The site on very short patch repair endonuclease poses a mixed chemical problem: nonpolar side chains lie among acidic and basic ones on a largely helical surface. A binder must cover the former without stripping water from charges it cannot pair. Here the binder is a nanobody, and every substitution is made in it. All structures are predicted, and all outcomes are computed from their interfaces rather than measured.

Target sequence: MDIFDPIKRSAVMACVRSKNTKPELRVRSYLHRRGLRYVIHDKRLPGNPDIAFPSRRVVVFVHGCFWHGHNCKKGRPPSSRSDYWLHKIEGNRTRDEMAARRLLEMGWDVIVIWECLLSDRCLEEVTMRIREAAIQMPRR

Starting nanobody: QVQLVESGGGLVRTGGSLRLSCAASGSTSSGLQVKWYRQAPGLQREWIATINILGRPTYASSVEGRFTGSRENEETVYLYLNNLEPEDTAVYYCEVYVLSELITYWGQGTQVTVSS

Here is the predicted structure of the unmutated complex.
């Protein structure tokens, strides 16, 4: 039985987590160890970002490359039912872009971490960006 | 894919002015957010300005009132450096967030040298 037939595909997609993924937990742990206090899954913000720093107006998205259509090896859709997957992934890309655009327009800094690029060097840069954001806030 | 070119640096006397540009070629129509940083030898990078996706600038206190950022078009942002002092000597970088790719790009930098 092809794992991608409609019935089996529905079961496979039900097993994929949308929140608290392994990359997301790694990022949260790293930031927590550096003393950066965050809010997770804030539904009041466009795109329901995985991690938010409201006092600094910074959000961090931790994107799975397949589901969010990253231009890398992991982001390549399955050959089976490729029109279906391309449509789903393109919808996700459109929503991601719209959320990022809205956040930028609101004055928030938007950081995207792709799972294939997640590394300690990436996290060092992200930490620096978050710390710098406090300096970038308008004075009251 | 996206190519960033900073330009406009150079040697100028104290009190002088320069116009830096940050041009992103190959981007789509989604718009760009540009941040300017500078780094002097032996120091950590310093954020100096952000020109957001709507073209609205914000500035670090160290340059507020002297530097002015503006968006020329969807691909190009300027940073006007006025009343320059020797302490402004640094390599100036633009960082560009490309919305359609959800990726940040850095330019290779442009040198600004302010002589007394």
């Amino acid at each position: 039985m092809d794992i991608f037939d409609p019935i089996k595909r529905s079961a496979v997609m039900a097993c994929v987590r949308s929140k608290n993924t392994k990359p997301e937990l790694r990022v949260r742990s790293y930031l927590h160890r550096r003393g950066l206090r965050y809010v997770i899954h804030d539904k009041r913000l466009p795109g329901n970002p995985d991690i938010a720093f409201p006092s600094r107006r910074v959000v961090v998205f931790v994107h799975g490359c397949f589901w969010h259509g990253h231009n890398c090896k992991k982001g390549r859709p399955p050959s089976s039912r490729s029109d279906y997957w391309l449509h789903k992934i393109e919808g996700n890309r459109t929503r991601d872009e719209m959320a990022a655009r809205r956040l930028l327009e609101m004055g928030w800094d938007v950081i995207v971490i792709w799972e294939c690029l997640l590394s300690d060097r990436c996290l060092e840069e992200v930490t620096m960006r978050i710390r710098e954001a406090a300096i970038q806030m308008p004075r009251r | 894919q996206v190519q960033l070119v900073e330009s406009g640096g150079g040697l100028v006397r104290t009190g002088g002015s320069l116009r830096l540009s940050c041009a992103a070629s190959g981007s789509t129509s989604s718009g760009l957010q540009v941040k300017w940083y500078r780094q002097a030898p032996g120091l950590q990078r310093e954020w100096i300005a952000t020109i957001n996706i709507l073209g609205r600038p914000t500035y670090a206190s160290s340059v507020e009132g002297r530097f002015t950022g503006s968006r020329e078009n969807e691909e190009t942002v300027y940073l006007y450096l006025n009343n320059l002092e020797p302490e402004d000597t640094a390599v100036y970088y633009c960082e560009v967030y490309v919305l359609s790719e959800l990726i940040t790009y850095w330019g290779q930098g442009t040198q600004v040298t302010v002589s007394s």

Numbering runs sequentially along each chain, not by an antibody scheme. Each candidate derives from and is compared with the reference, the best design so far, initially the starting nanobody.

## Candidate 1

Changing isoleucine 53 to histidine and leucine 54 to asparagine gives a large predicted loss. In the reference, these CDR2 residues rest on a target helix, Ile53 against Arg101, Leu104 and Glu105, and Leu54 against Glu105. Polar replacements may suit the hydrocarbon parts of those side chains poorly, but the candidate cannot be placed reliably.

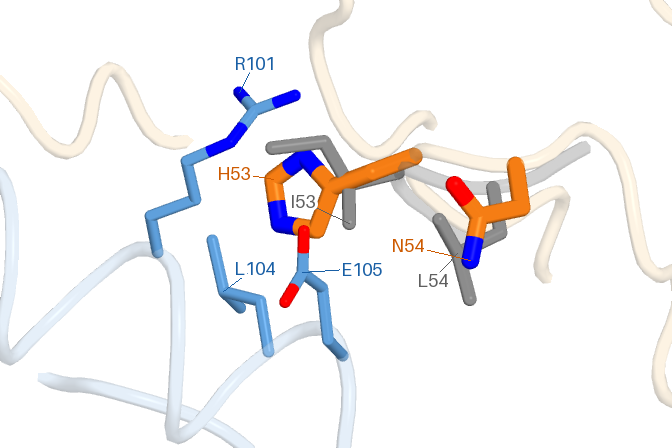
Isoleucine 53 to histidine and leucine 54 to asparagine, overlaid on the reference pose, with old side chains gray, new ones orange and target Arg101, Leu104 and Glu105 blue. In every panel, a dashed line is a polar contact in that particular model; the text follows the consensus of the predictions, so the two can differ.

## Candidate 2

With glutamine 33 to aspartate, leucine 99 to tryptophan, serine 100 to arginine and leucine 102 to asparagine, the design ranks far lower. Its position is uncertain. Asparagine may poorly replace Leu102 against target Val112 and Trp114, and Asp33 may repel target Asp109.

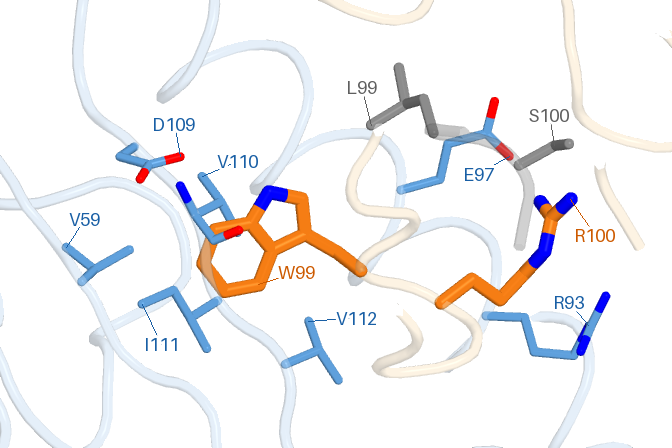
Leucine 99 to tryptophan and serine 100 to arginine, overlaid on the reference pose near target Arg93, Glu97 and Val112.

## Candidate 3

Glutamine 33 to tyrosine, lysine 35 to tyrosine, glutamate 95 to tryptophan and leucine 102 to arginine together score far below the reference. No dependable complex emerges. Neutral aromatics cannot keep the salt bridges from Lys35 to target Asp109 and from Glu95 to target Arg129, which plausibly contributes.

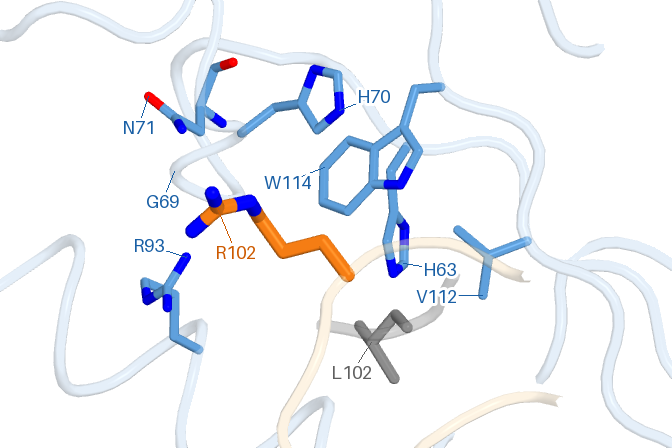
Leucine 102 to arginine, overlaid on the reference pose near target His70, Val112 and Trp114.

## Candidate 4

Substituting valine 98 to leucine and serine 100 to threonine brings a predicted loss. Neither residue at 98 steadily touches the target, and Thr100, like serine, only grazes target Arg93 and Glu97. The contacts do not explain the result.

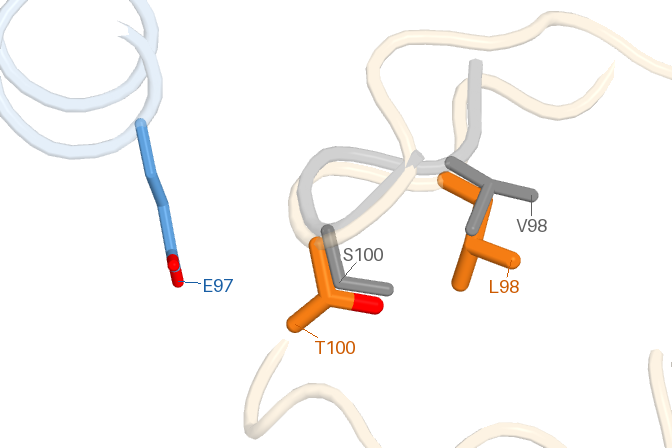
Valine 98 to leucine and serine 100 to threonine, with target Glu97.

## Candidate 5

Glutamate 95 to tyrosine with leucine 102 to tryptophan ranks much lower. The binding geometry is unresolved, but tyrosine lacks the charge that pairs with target Arg129, and tryptophan may fit poorly where leucine meets target Val112 and Trp114.

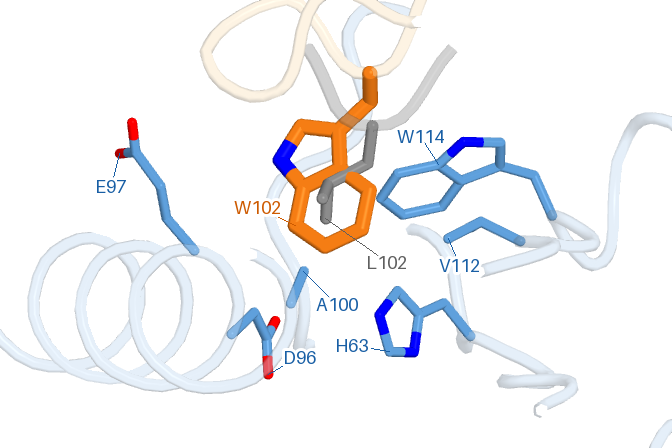
Leucine 102 to tryptophan, with target Asp96, Val112 and Trp114.

## Candidate 6

A large predicted loss follows leucine 54 to serine and tyrosine 97 to tryptophan. Tyr97 lies against target Leu104 and Val110, where a larger ring may not fit, while serine offers target Glu105 less surface. Without a trustworthy model, both explanations are tentative.

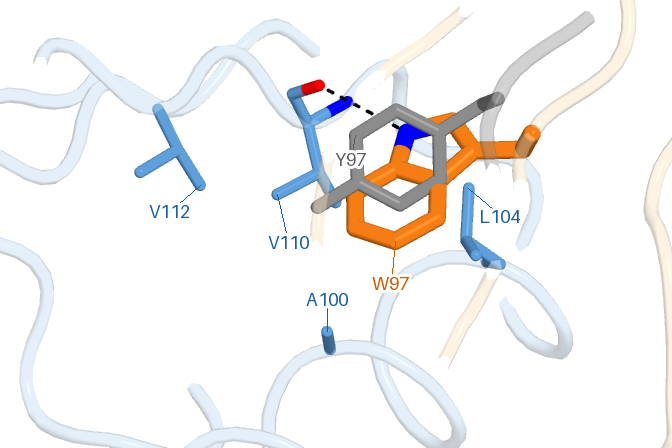
Tyrosine 97 to tryptophan, with target Ala100, Leu104, Val110 and Val112.

## Candidate 7

Isoleucine 53 to glutamine plus threonine 104 to isoleucine scores far below the reference. Thr104 only brushes target Arg129, so disturbed packing of Ile53 against the target helix seems the likelier cause, although the candidate's placement is unreliable.

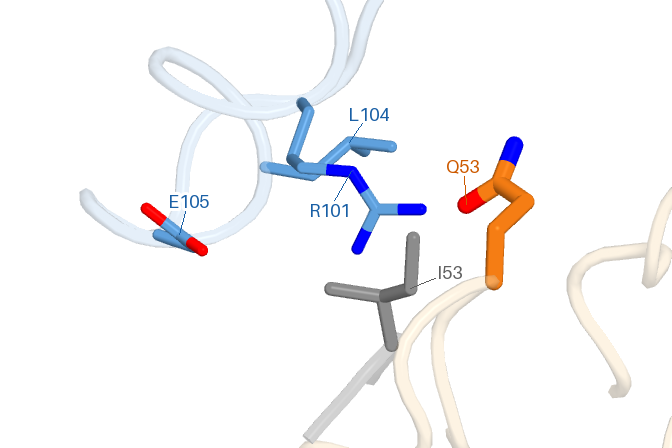
Isoleucine 53 to glutamine, with target Arg101, Leu104 and Glu105.

## Candidate 8

Combining isoleucine 53 to leucine, leucine 54 to alanine, leucine 99 to glycine and serine 100 to histidine produces a large predicted loss. No clear arrangement is found. Lost packing may contribute, since alanine shortens position 54 and glycine removes the side chain covering target Glu97, Ala100 and Arg101.

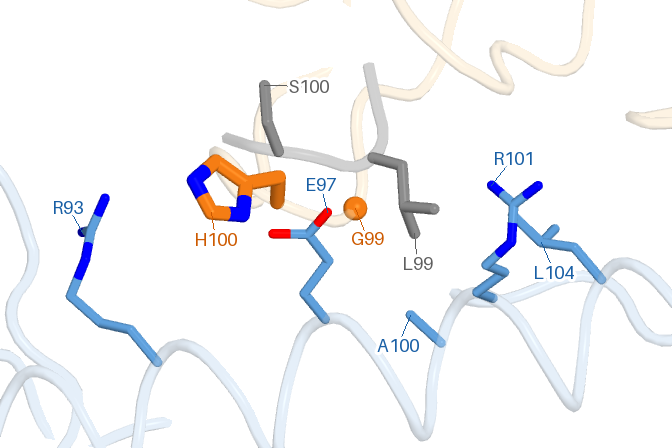
Leucine 99 to glycine and serine 100 to histidine, overlaid on the reference pose near target Glu97, Ala100 and Arg101.

## Candidate 9

With leucine 99 to serine and leucine 102 to isoleucine, the nanobody ranks far lower. Its orientation is doubtful. Serine presumably gives up nonpolar contact with the target helix, and isoleucine's branching may alter the fit against target Val112 and Trp114.

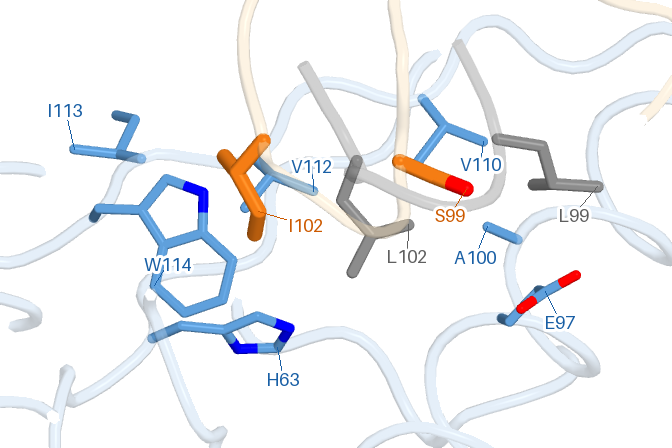
Leucine 99 to serine and leucine 102 to isoleucine, overlaid on the reference pose near target Glu97, Val112 and Trp114.

## Candidate 10

Glutamine 33 to asparagine and serine 100 to glycine score far below the reference. Gln33 only skims target Leu104 and Asp109, as Ser100 does target Arg93 and Glu97. Such light contacts leave the loss unexplained, and no credible complex is predicted.

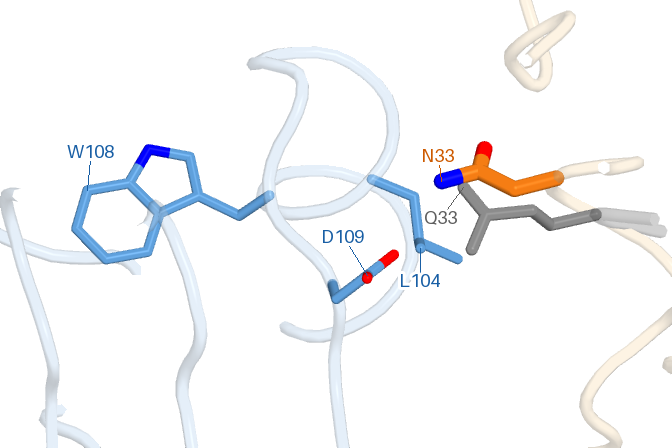
Glutamine 33 to asparagine, with target Leu104, Trp108 and Asp109.

## Candidate 11

Asparagine 52 to threonine, isoleucine 53 to phenylalanine, tyrosine 97 to methionine and leucine 99 to isoleucine yield a large predicted loss. Asn52 has no steady target partner, and the other replacements are nonpolar. Shape may therefore matter alongside hydrophobicity, though the new contacts cannot be assigned.

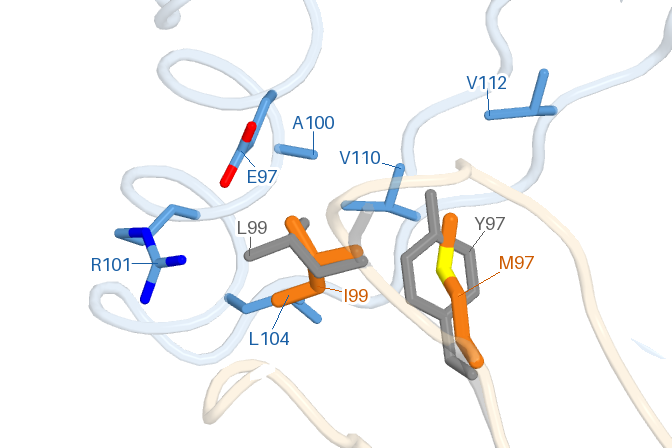
Tyrosine 97 to methionine and leucine 99 to isoleucine, with target Arg101, Leu104 and Val110.

## Candidate 12

Leucine 54 to glycine with tyrosine 97 to threonine ranks much lower. The model is inconclusive, but both side chains shrink, probably uncovering target Glu105, Leu104 and Val110.

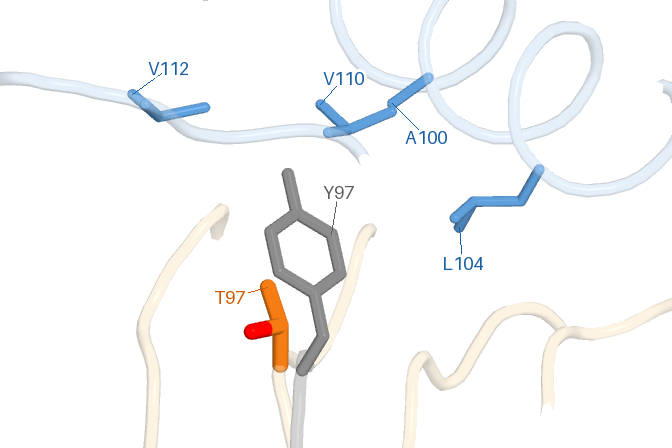
Tyrosine 97 to threonine, with target Leu104, Val110 and Val112.

## Candidate 13

Tyrosine 97 to phenylalanine and leucine 99 to valine give a large predicted gain. Phe97 keeps the contacts with target Leu104 and Val110 and adds Val112, suggesting that this nonpolar patch prefers a ring without a hydroxyl. The smaller Val99 packs only against target Arg101, and binder Gln33 gains a hydrogen bond to target Asp109. Neither substitution is isolated, and both pass into the new reference.

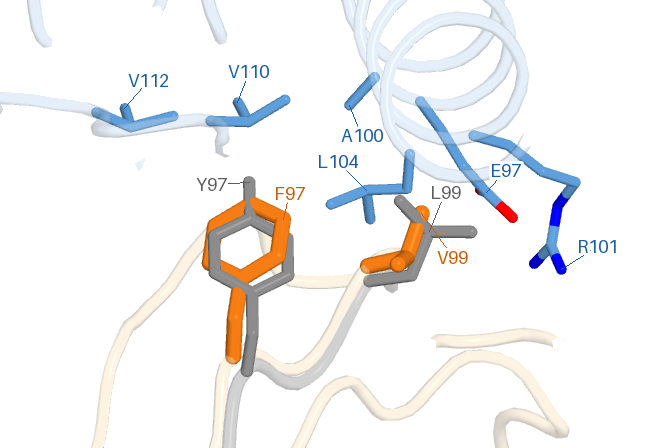
Tyrosine 97 to phenylalanine and leucine 99 to valine, with target Arg101, Leu104, Val110 and Val112.

## Candidate 14

With isoleucine 53 to aspartate, leucine 54 to lysine, glutamate 101 to isoleucine and isoleucine 103 to tyrosine, the design scores below the reference. Lys54 forms a salt bridge with target Glu105, Tyr103 settles against target Trp114 and Leu117, and binder Tyr37 reaches target Glu132. Position 101 stays peripheral. However, Asp53 merely grazes target Leu104, whereas isoleucine covers it and Glu105, a sacrifice that may outweigh the additions.

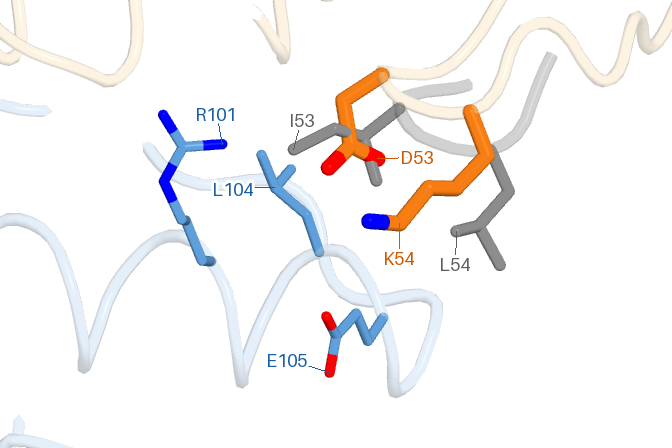
Isoleucine 53 to aspartate and leucine 54 to lysine, with target Arg101, Leu104 and Glu105.

## Candidate 15

Serine 30 to glycine, serine 100 to glycine, glutamate 101 to arginine and isoleucine 103 to glutamate together rank higher. Glancing contacts become hydrogen bonds: backbone bonds link Gly30 to target Arg101 and Gly100 to target Arg93, while Glu103 bonds to target His70. Glycine's flexibility may ease the backbone's approach. Binder Arg101 only brushes the target.

Elsewhere, binder Tyr37 gains a hydrogen bond to target Gln136. Binder Val99 and Leu102 shift onto target Glu97, leaving target Arg101 and Val112 respectively. All four substitutions enter the reference, their separate contributions unknown.

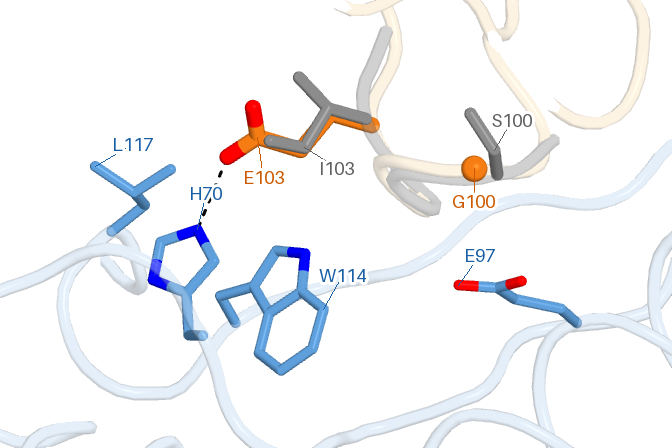
Isoleucine 103 to glutamate and serine 100 to glycine, with target His70, Glu97 and Trp114.

## Candidate 16

A predicted loss accompanies isoleucine 53 to glutamine, glutamate 95 to tryptophan, glycine 100 to histidine and arginine 101 to leucine. Gln53 retains only target Leu104, and Trp95 replaces the salt bridge to target Arg129 with packing. His100 trades the backbone bond to target Arg93 for hydrogen bonding and packing with target Glu97, while Leu101 remains marginal. Binder Tyr37 also loses its bond to target Gln136. The new contacts apparently fail to compensate.

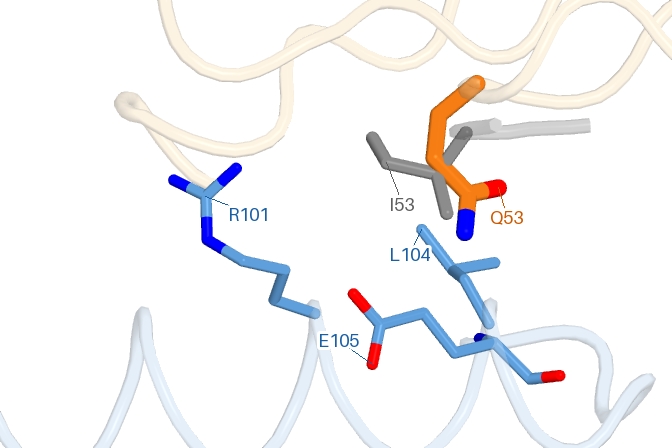
Isoleucine 53 to glutamine, with target Arg101, Leu104 and Glu105.

## Candidate 17

Phenylalanine 97 to tyrosine with glycine 100 to glutamine scores below the reference. Tyr97 keeps target Ala100, Leu104 and Val110 but loses Val112, and Gln100 lacks the backbone bond to target Arg93. This fits a preference for phenylalanine, although either substitution could be responsible.

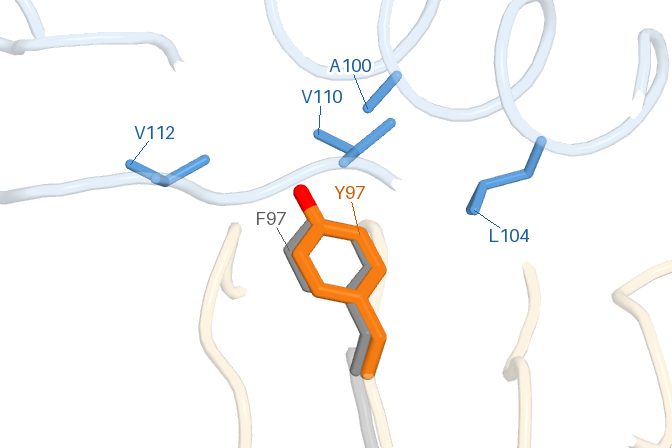
Phenylalanine 97 to tyrosine, with target Ala100, Leu104, Val110 and Val112.

## The resulting design

Candidate 15 is the best overall and ranks far higher than the start, carrying Gly30, Phe97, Val99, Gly100, Arg101 and Glu103. Its interface is predicted with confidence.

Final sequence: QVQLVESGGGLVRTGGSLRLSCAASGSTSGGLQVKWYRQAPGLQREWIATINILGRPTYASSVEGRFTGSRENEETVYLYLNNLEPEDTAVYYCEVFVVGRLETYWGQGTQVTVSS

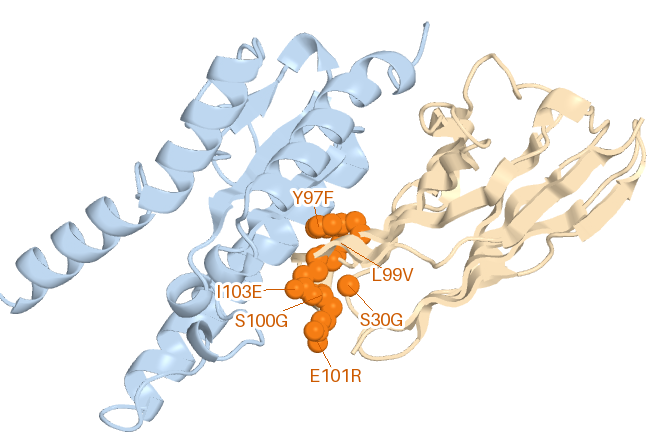
The final complex, with the target pale blue, the binder pale orange and side chains that differ from the start as orange spheres.

The predictions favor a closely fitted nonpolar center: binder Phe97 on target Ala100, Leu104, Val110 and Val112, binder Ile53, Leu54 and Val99 along the target helix, and binder Leu102 against target Trp114. Around it they favor complementary charges, pairing binder Lys35 with target Asp109, binder Glu95 with target Arg129, and binder Arg45 with target Glu125 and Glu132. Framework Trp47 covers target Ile135 and Gln136. Binder Gly30, Gly100 and Glu103 add hydrogen bonds and are supported only as a group, since Gly100 also appears in a much lower-ranking candidate.

Although every candidate combines substitutions, the predictions argue against polar residues at binder position 53, replacing the salt-bridging residues at 35 and 95 with aromatics, and enlarging or removing the ring at 97. They also caution against trading established packing for new contacts.